# Mutating a minibinder against a Dyella DUF1330 protein

The target was the DUF1330 domain-containing protein from Dyella.

Target sequence: MTDDAERKRMKAFVIAERLKEWDTSVFATYGPLAAASIAKFGGRYLALSTAIVSLEGPSPPLAIGVIEFPSVEQARNWYASNEYQDAALIRRSGAENRFILVAEDAAAHLVPQLAQVDDE

Starting binder sequence: MKKFIIKGKSPAEAENIAWGLAFVVQDFASKKGLKADLVAFEFDGDEGYIVYYKDLFDELIEDGEEEELEELLEEALEIMLR

Backbone model:
Amino acid sequence: MTDDAERKRMKAFVIAERLKEWDTSVFATYGPLAAASIAKFGGRYLALSTAIVSLEGPSPPLAIGVIEFPSVEQARNWYASNEYQDAALIRRSGAENRFILVAEDAAAHLVPQLAQVDDE
Amino acid sequence: MKKFIIKGKSPAEAENIAWGLAFVVQDFASKKGLKADLVAFEFDGDEGYIVYYKDLFDELIEDGEEEELEELLEEALEIMLR
Repeated sequence: MTDDAERKRMKAFVIAERLKEWDTSVFATYGPLAAASIAKFGGRYLALSTAIVSLEGPSPPLAIGVIEFPSVEQARNWYASNEYQDAALIRRSGAENRFILVAEDAAAHLVPQLAQVDDE
Repeated sequence: MKKFIIKGKSPAEAENIAWGLAFVVQDFASKKGLKADLVAFEFDGDEGYIVYYKDLFDELIEDGEEEELEELLEEALEIMLR
């Protein structure tokens, strides 16, 4: 129980990438609603930028957001929530994003100071 | 330099609100063929606000447009504060 509770408190990250946009007027409404939905689920932005420098690989996204959540469960609940999905419908009428979640996994047990092999 | 003061919130809440407002600044700039070079956030005790990179906006935004942006930011803030 205690170990599971501590694992569930491990931070999670959502990477939001704007891939395409054709009607940027949606962001004046989407942005505030999306940010409010994030806060409601205990999340916070760590970055939100259009000043992206490509160091290697294909062209960067048009914008990138990095969002921290208290847990993977909270990040998933946020994305599936009515609050976020209502905002997302507005955004989808003018832009296409990719969202990826850095999932909690055995990596929490593979912190370098913990010489433990989880999936051996 | 344009500031928007967010009162009655913790620093963390004010910061998240400021990030939501950054979307509005980015959209406003994009509609005018501009890029927002910098959106800075400052906090004063229980308040937070957005500090814009004035040089870019002052050179490219007319007085009526600056007022339009301010109205958009106030509307967005009301959405976020309820």

Every structure and binding outcome here was computed, with no affinity measurement behind it.

## Step 1: G20E, F23D and K31E

Together, G20E, F23D and K31E made the binder far less likely to bind than the starting design, by the model. All lay in binder helix 1, where F23 had rested against target F27, Y30, G31, Y45 and L48, while G20 and K31 had only grazed the target. The variant could not be placed reliably. Putting carboxylates against a largely nonpolar patch was a plausible cause, though no single mutation could be blamed.

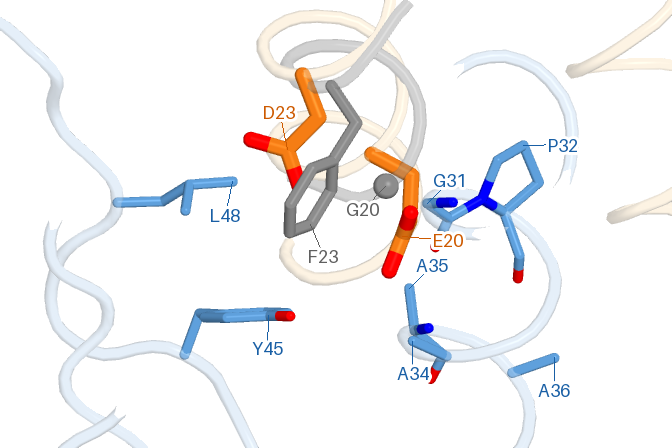
F23D and G20E, with the variant laid onto the earlier pose, showing old side chains in gray, new ones in orange and target residues, including G31, Y45 and L48, in blue. Throughout, dashed lines are the polar contacts of just the one model drawn; only those that persist from model to model count as bonds in the text.

## Step 2: N16Y, W19M and Q26Y

The model rated N16Y, W19M and Q26Y as less likely to bind than the start. In helix 1, binder N16 had hydrogen-bonded to the backbone of target A35, binder W19 had covered target Y45, A47 and L48, and binder Q26 had met target T50. No dependable pose emerged. Losing the amide at 16 or the broad ring at 19 may have hurt, as may the bulk of the tyrosines.

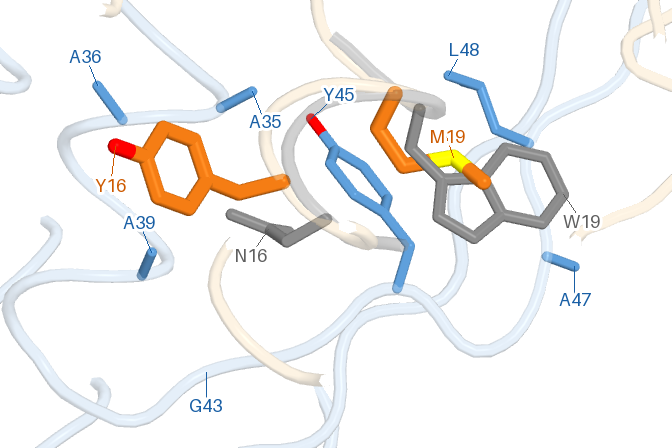
N16Y and W19M beside target A35, A39, Y45, A47 and L48.

## Step 3: K31V and M80A

With K31V and M80A, predicted binding became less likely, and the start remained the best design so far. Binder K31 had brushed target T24 and S25, and binder M80, in helix 3, had leaned on target P32. Both side chains became shorter, but the variant's placement was uncertain, and the old contacts did not reveal which change mattered.

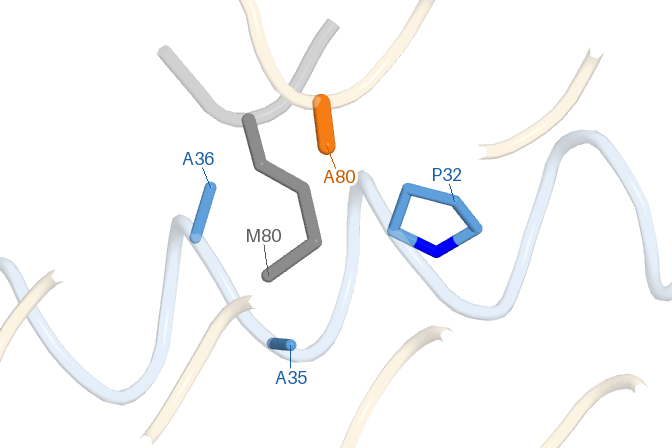
M80A near target P32, A35 and A36.

## Step 4: G20W and D27Q

G20W and D27Q made binding more likely in the model, and both were carried forward. In helix 1, binder G20 had scarcely reached the target, whereas W20 lay against target F27, Y30, G31, Y45 and L48 and hydrogen-bonded to Y45. Binder D27 had hydrogen-bonded to target T24, while Q27 made only glancing contacts.

The pose also shifted. Binder F23 left target Y30 and G31 and reached T50, binder E13 and N16 gained target A36 and Y45 respectively, and binder I79 lost target P32. The indole probably filled space that glycine had left empty, although its effect was not separated from that of D27Q.

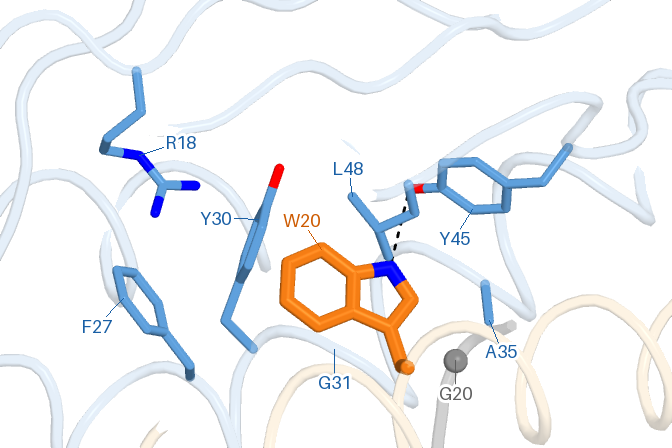
G20W among target F27, Y30, G31, Y45 and L48.

## Step 5: W20E

W20E alone left the binder less likely to bind, by the model, than the best design so far. It removed the ring that had covered target F27, Y30, G31, Y45 and L48, and the binder no longer had a well-defined placement. Glutamate can accept a hydrogen bond from tyrosine, but it apparently could not replace a broad aromatic face. Binder W20 stayed.

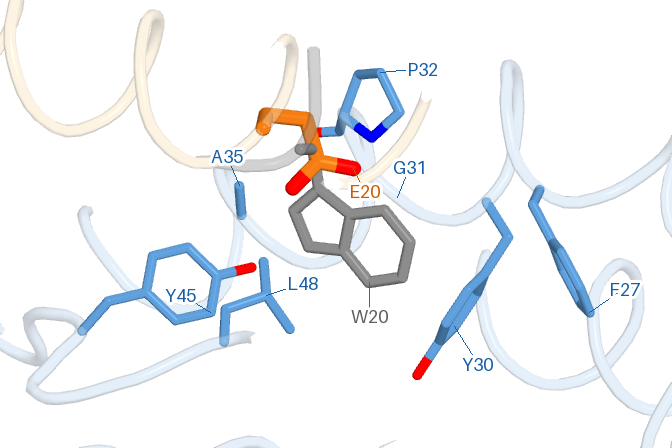
W20E with target F27, Y30, G31, Y45 and L48.

## Step 6: A12L, V24L and I79V

The combination of A12L, V24L and I79V was far more likely to bind, by the model, and became the best design so far. In helix 1, binder A12 had just reached target A39, while L12 spread across A39, G42, G43 and R44. Binder L24 kept valine's contact with target F27 but not A28. In helix 3, binder I79 had sat on target A28, and V79 instead met T29, P32 and L33.

Elsewhere, binder Q26 gained a hydrogen bond to target S49 and binder E13 reached target A39, while binder W20 and M80 lost target F27 and A28 respectively. Better nonpolar fit on both helices was a reasonable explanation, but the gain belonged to the mutations as a set.

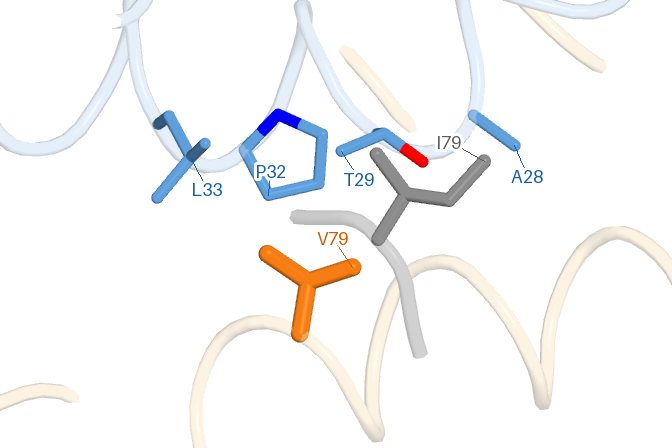
I79V near target A28, T29, P32 and L33, with the old binder laid onto the new pose.

## Step 7: E15D, F23H and L24R

After E15D, F23H and L24R, the model found binding far less likely. In helix 1, binder E15 had formed a salt bridge with target R44, binder F23 had contacted target L48, S49, T50 and A63, and binder L24 had touched target F27. No trustworthy pose remained. The shorter aspartate may have struggled to reach the arginine, and the other mutations put polar or charged groups where hydrophobic ones had fitted.

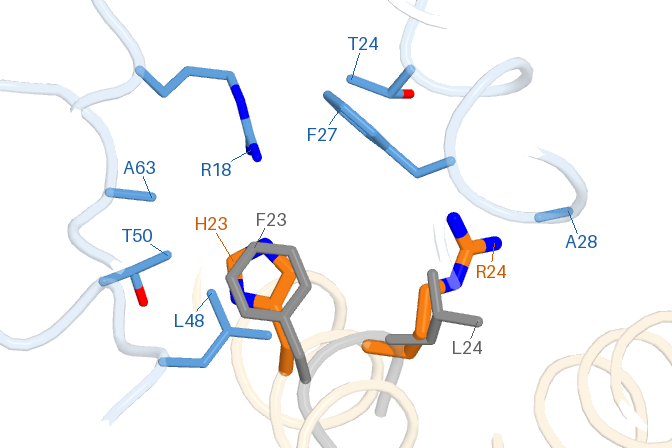
F23H and L24R beside target F27, A28, L48, T50 and A63.

## Step 8: L21I

L21I left the predicted likelihood of binding about the same and was not kept. Although binder position 21 lay in helix 1, neither leucine nor isoleucine made lasting contact with the target, which was consistent with a neutral swap between similar side chains.

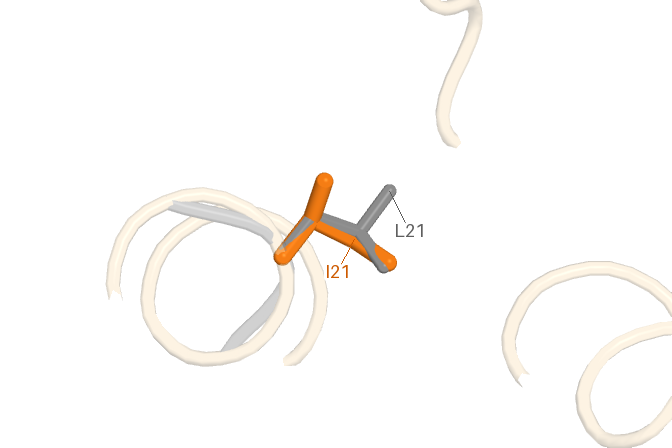
L21I, with no target residue close enough to be drawn.

## Step 9: W20F, F23M and K31W

A variant with W20F, F23M and K31W was about as likely to bind as the best design so far, by the model, and was not adopted. Binder F20 retained target Y30, G31 and L48 but lost the packing and hydrogen bond with Y45. Binder M23 retained target L48, S49 and T50 but not A63. Binder W31 rested on target T24, where lysine had made a hydrogen bond, and binder Q27 gained a hydrogen bond to target E21.

Other large hydrophobic residues thus seemed acceptable at binder positions 20 and 23, though gains and losses could have cancelled.

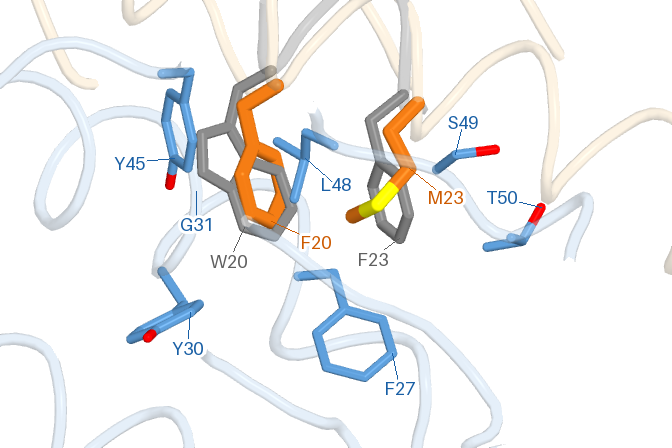
W20F and F23M against target Y30, G31, Y45, L48, S49 and T50.

## Step 10: E13K and V79T

E13K with V79T made the design less likely to bind in the prediction. Binder K13 kept target A36 but lost A39, and binder T79 kept target T29 and L33 but lost P32. The hydrogen bond from binder K31 to target T24 also disappeared. Threonine replaces a methyl of valine with a hydroxyl, which may have suited this mostly nonpolar spot poorly, but the charge reversal at 13 could also have contributed.

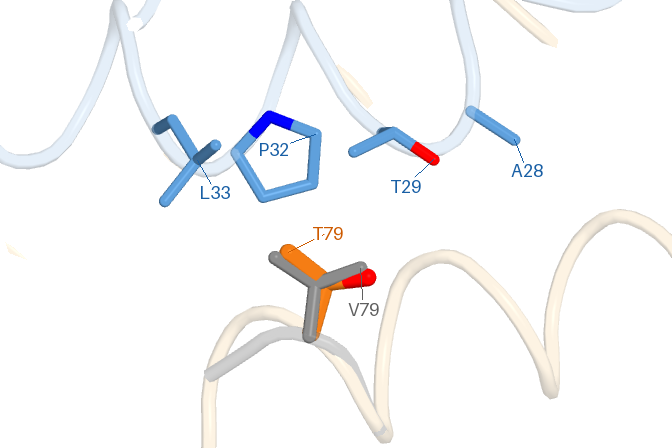
V79T next to target A28, T29, P32 and L33.

## Step 11: L72R and E75R

By the model, binding was less likely with L72R and E75R, both in helix 3. Binder position 72 only skimmed target A28 before and after, while R75 lost the contact that E75 had made with that residue. So small a change at the interface did not clearly explain the result.

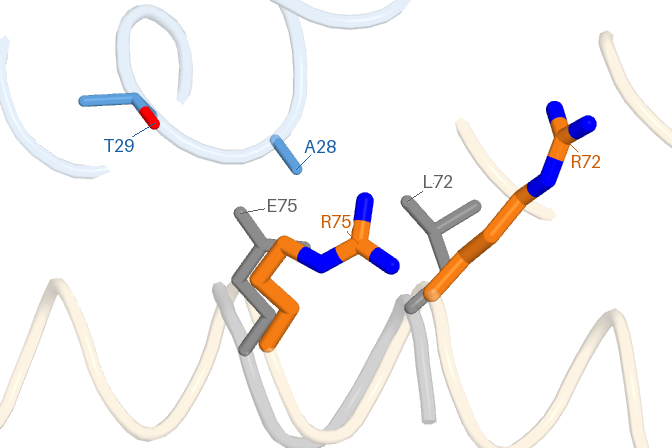
E75R and L72R near target A28 and T29.

## Step 12: W19Q and W20E

W19Q and W20E gave a design that the model judged less likely to bind. Binder W19 had stretched along target Y45, L46, A47 and L48, whereas Q19 reached only Y45. Binder E20 kept target G31, L48 and Y45, including the hydrogen bond, but lost Y30. Binder Q27 also came away from target F27. Taken with steps 5 and 9, this suggested that aromatic coverage mattered more than the hydrogen bond from position 20.

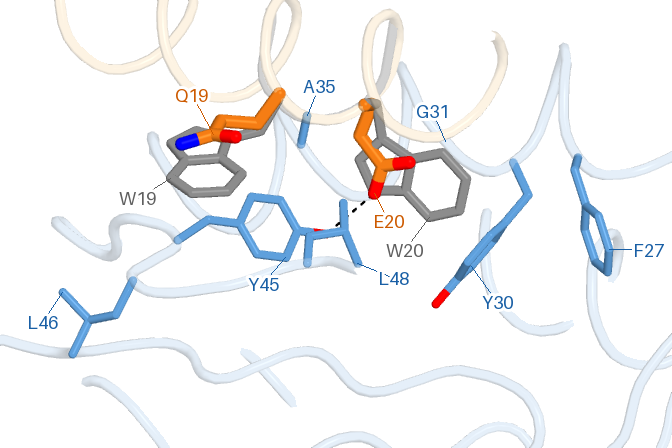
W20E and W19Q with target Y30, G31, Y45, L46 and L48.

## Step 13: N16V

On its own, N16V made predicted binding less likely. Binder N16 had hydrogen-bonded to the backbone of target A35, G43 and Y45. Valine sat against target A35, I38, A39 and Y45, but its side chain could form no such bonds. The added nonpolar contact apparently did not make up for an amide that satisfied the target's backbone groups.

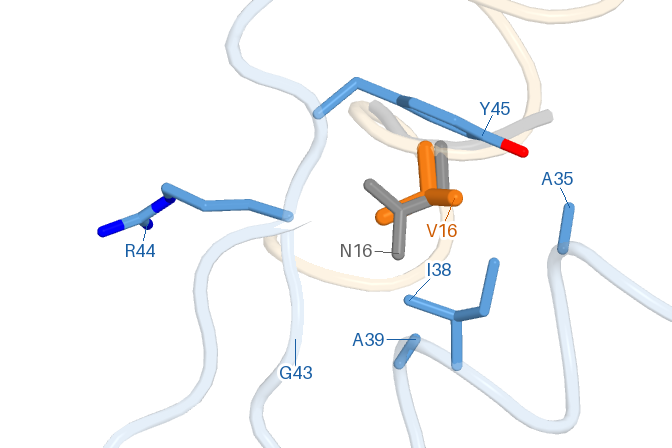
N16V among target A35, I38, A39, G43 and Y45.

## Step 14: L12D

The single mutation L12D left the binder less likely to bind, according to the model. Binder L12 had covered target A39, G42, G43 and R44, while D12 hardly reached A39. The salt bridge from binder E15 to target R44 was lost, as was the contact of binder V79 with target P32. Despite the nearby arginine, this site seemed to prefer a longer nonpolar side chain to a short acid.

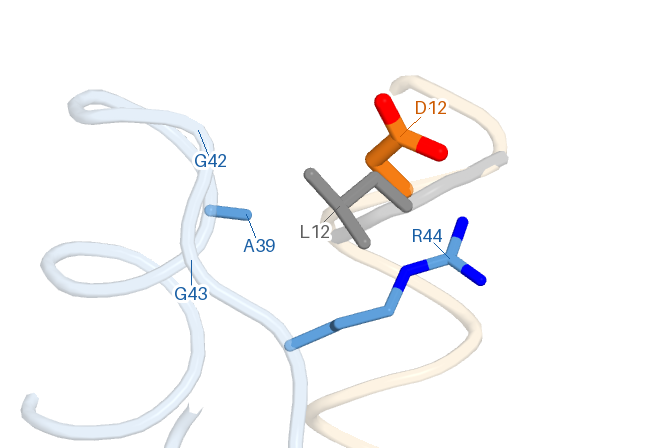
L12D beside target A39, G42, G43 and R44.

## Step 15: E13A and E75K

The modelled chance of binding was essentially unchanged by E13A and E75K, so the step 6 design remained the best so far. Binder E13 had contacted target A36 and A39, whereas A13 only grazed A39. Binder K75 rested on target A28 as glutamate had, and binder V79 lost target P32. This suggested that losing P32 did not by itself explain step 10, nor a positive charge at binder position 75 step 11.

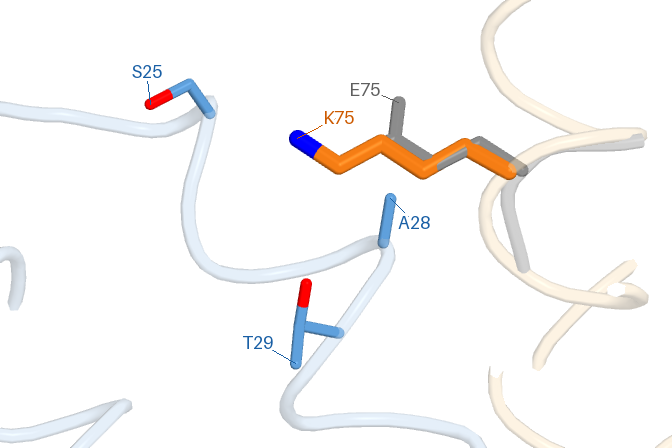
E75K near target S25, A28 and T29.

## Step 16: M80A

M80A alone made the design more likely to bind, by the model, and was kept. In helix 3, binder A80 touched target P32 just as methionine had, so the contacts did not account for the gain. Alanine favors helices and has no flexible side chain to immobilize, which may have helped. The same mutation had been part of the setback in step 3, but there it came with K31V and in an earlier design with a different pose.

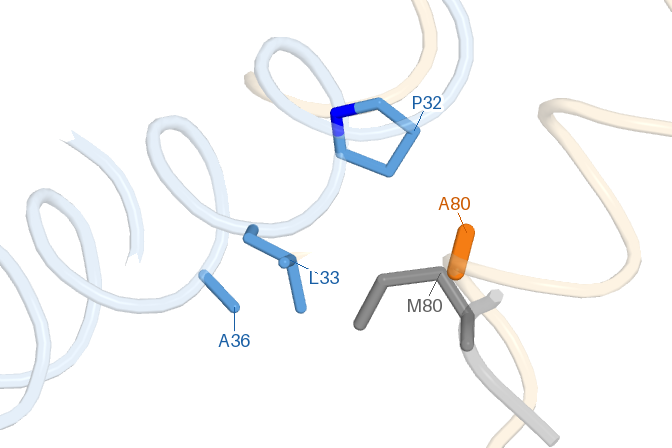
M80A beside target P32, L33 and A36.

## The final design

The best design overall came from step 16 and carried A12L, G20W, V24L, D27Q, I79V and M80A. By the model, it was far more likely to bind than the start, and its interface was predicted with confidence.

Final binder sequence: MKKFIIKGKSPLEAENIAWWLAFLVQQFASKKGLKADLVAFEFDGDEGYIVYYKDLFDELIEDGEEEELEELLEEALEVALR

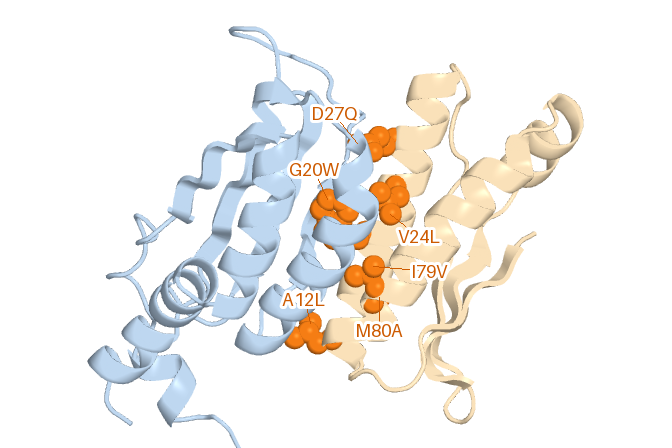
The whole final complex, with the target in pale blue, the binder in pale orange and side chains that differ from the start as orange spheres.

## What the predictions favored

Binder helix 1 carried most of the interface. The predictions favored large hydrophobic side chains at its center: tryptophan at 19 along target Y45 to L48, an aromatic ring at 20 against target Y30, G31 and L48, and phenylalanine or perhaps methionine at 23 near target L48 to T50. Leucines flanked these, at 12 on target A39 and G42 to R44, and at 24 on target F27.

Among polar binder residues, N16 had the clearest support, with its amide bonded to the target backbone. Binder E15 paired with target R44 and binder Q26 bonded to target S49 and T50, though neither was tested alone. On helix 3, the predictions favored compact nonpolar residues around target P32, namely alanine at 80 and, less certainly, valine at 79.

The clearest things to avoid were an acid at binder position 12 or 20 and valine in place of the amide at 16. Polar or charged replacements at 19, 23, 24 and 79, and arginines at 72 and 75, were also disfavored, but that evidence came only from combined mutations.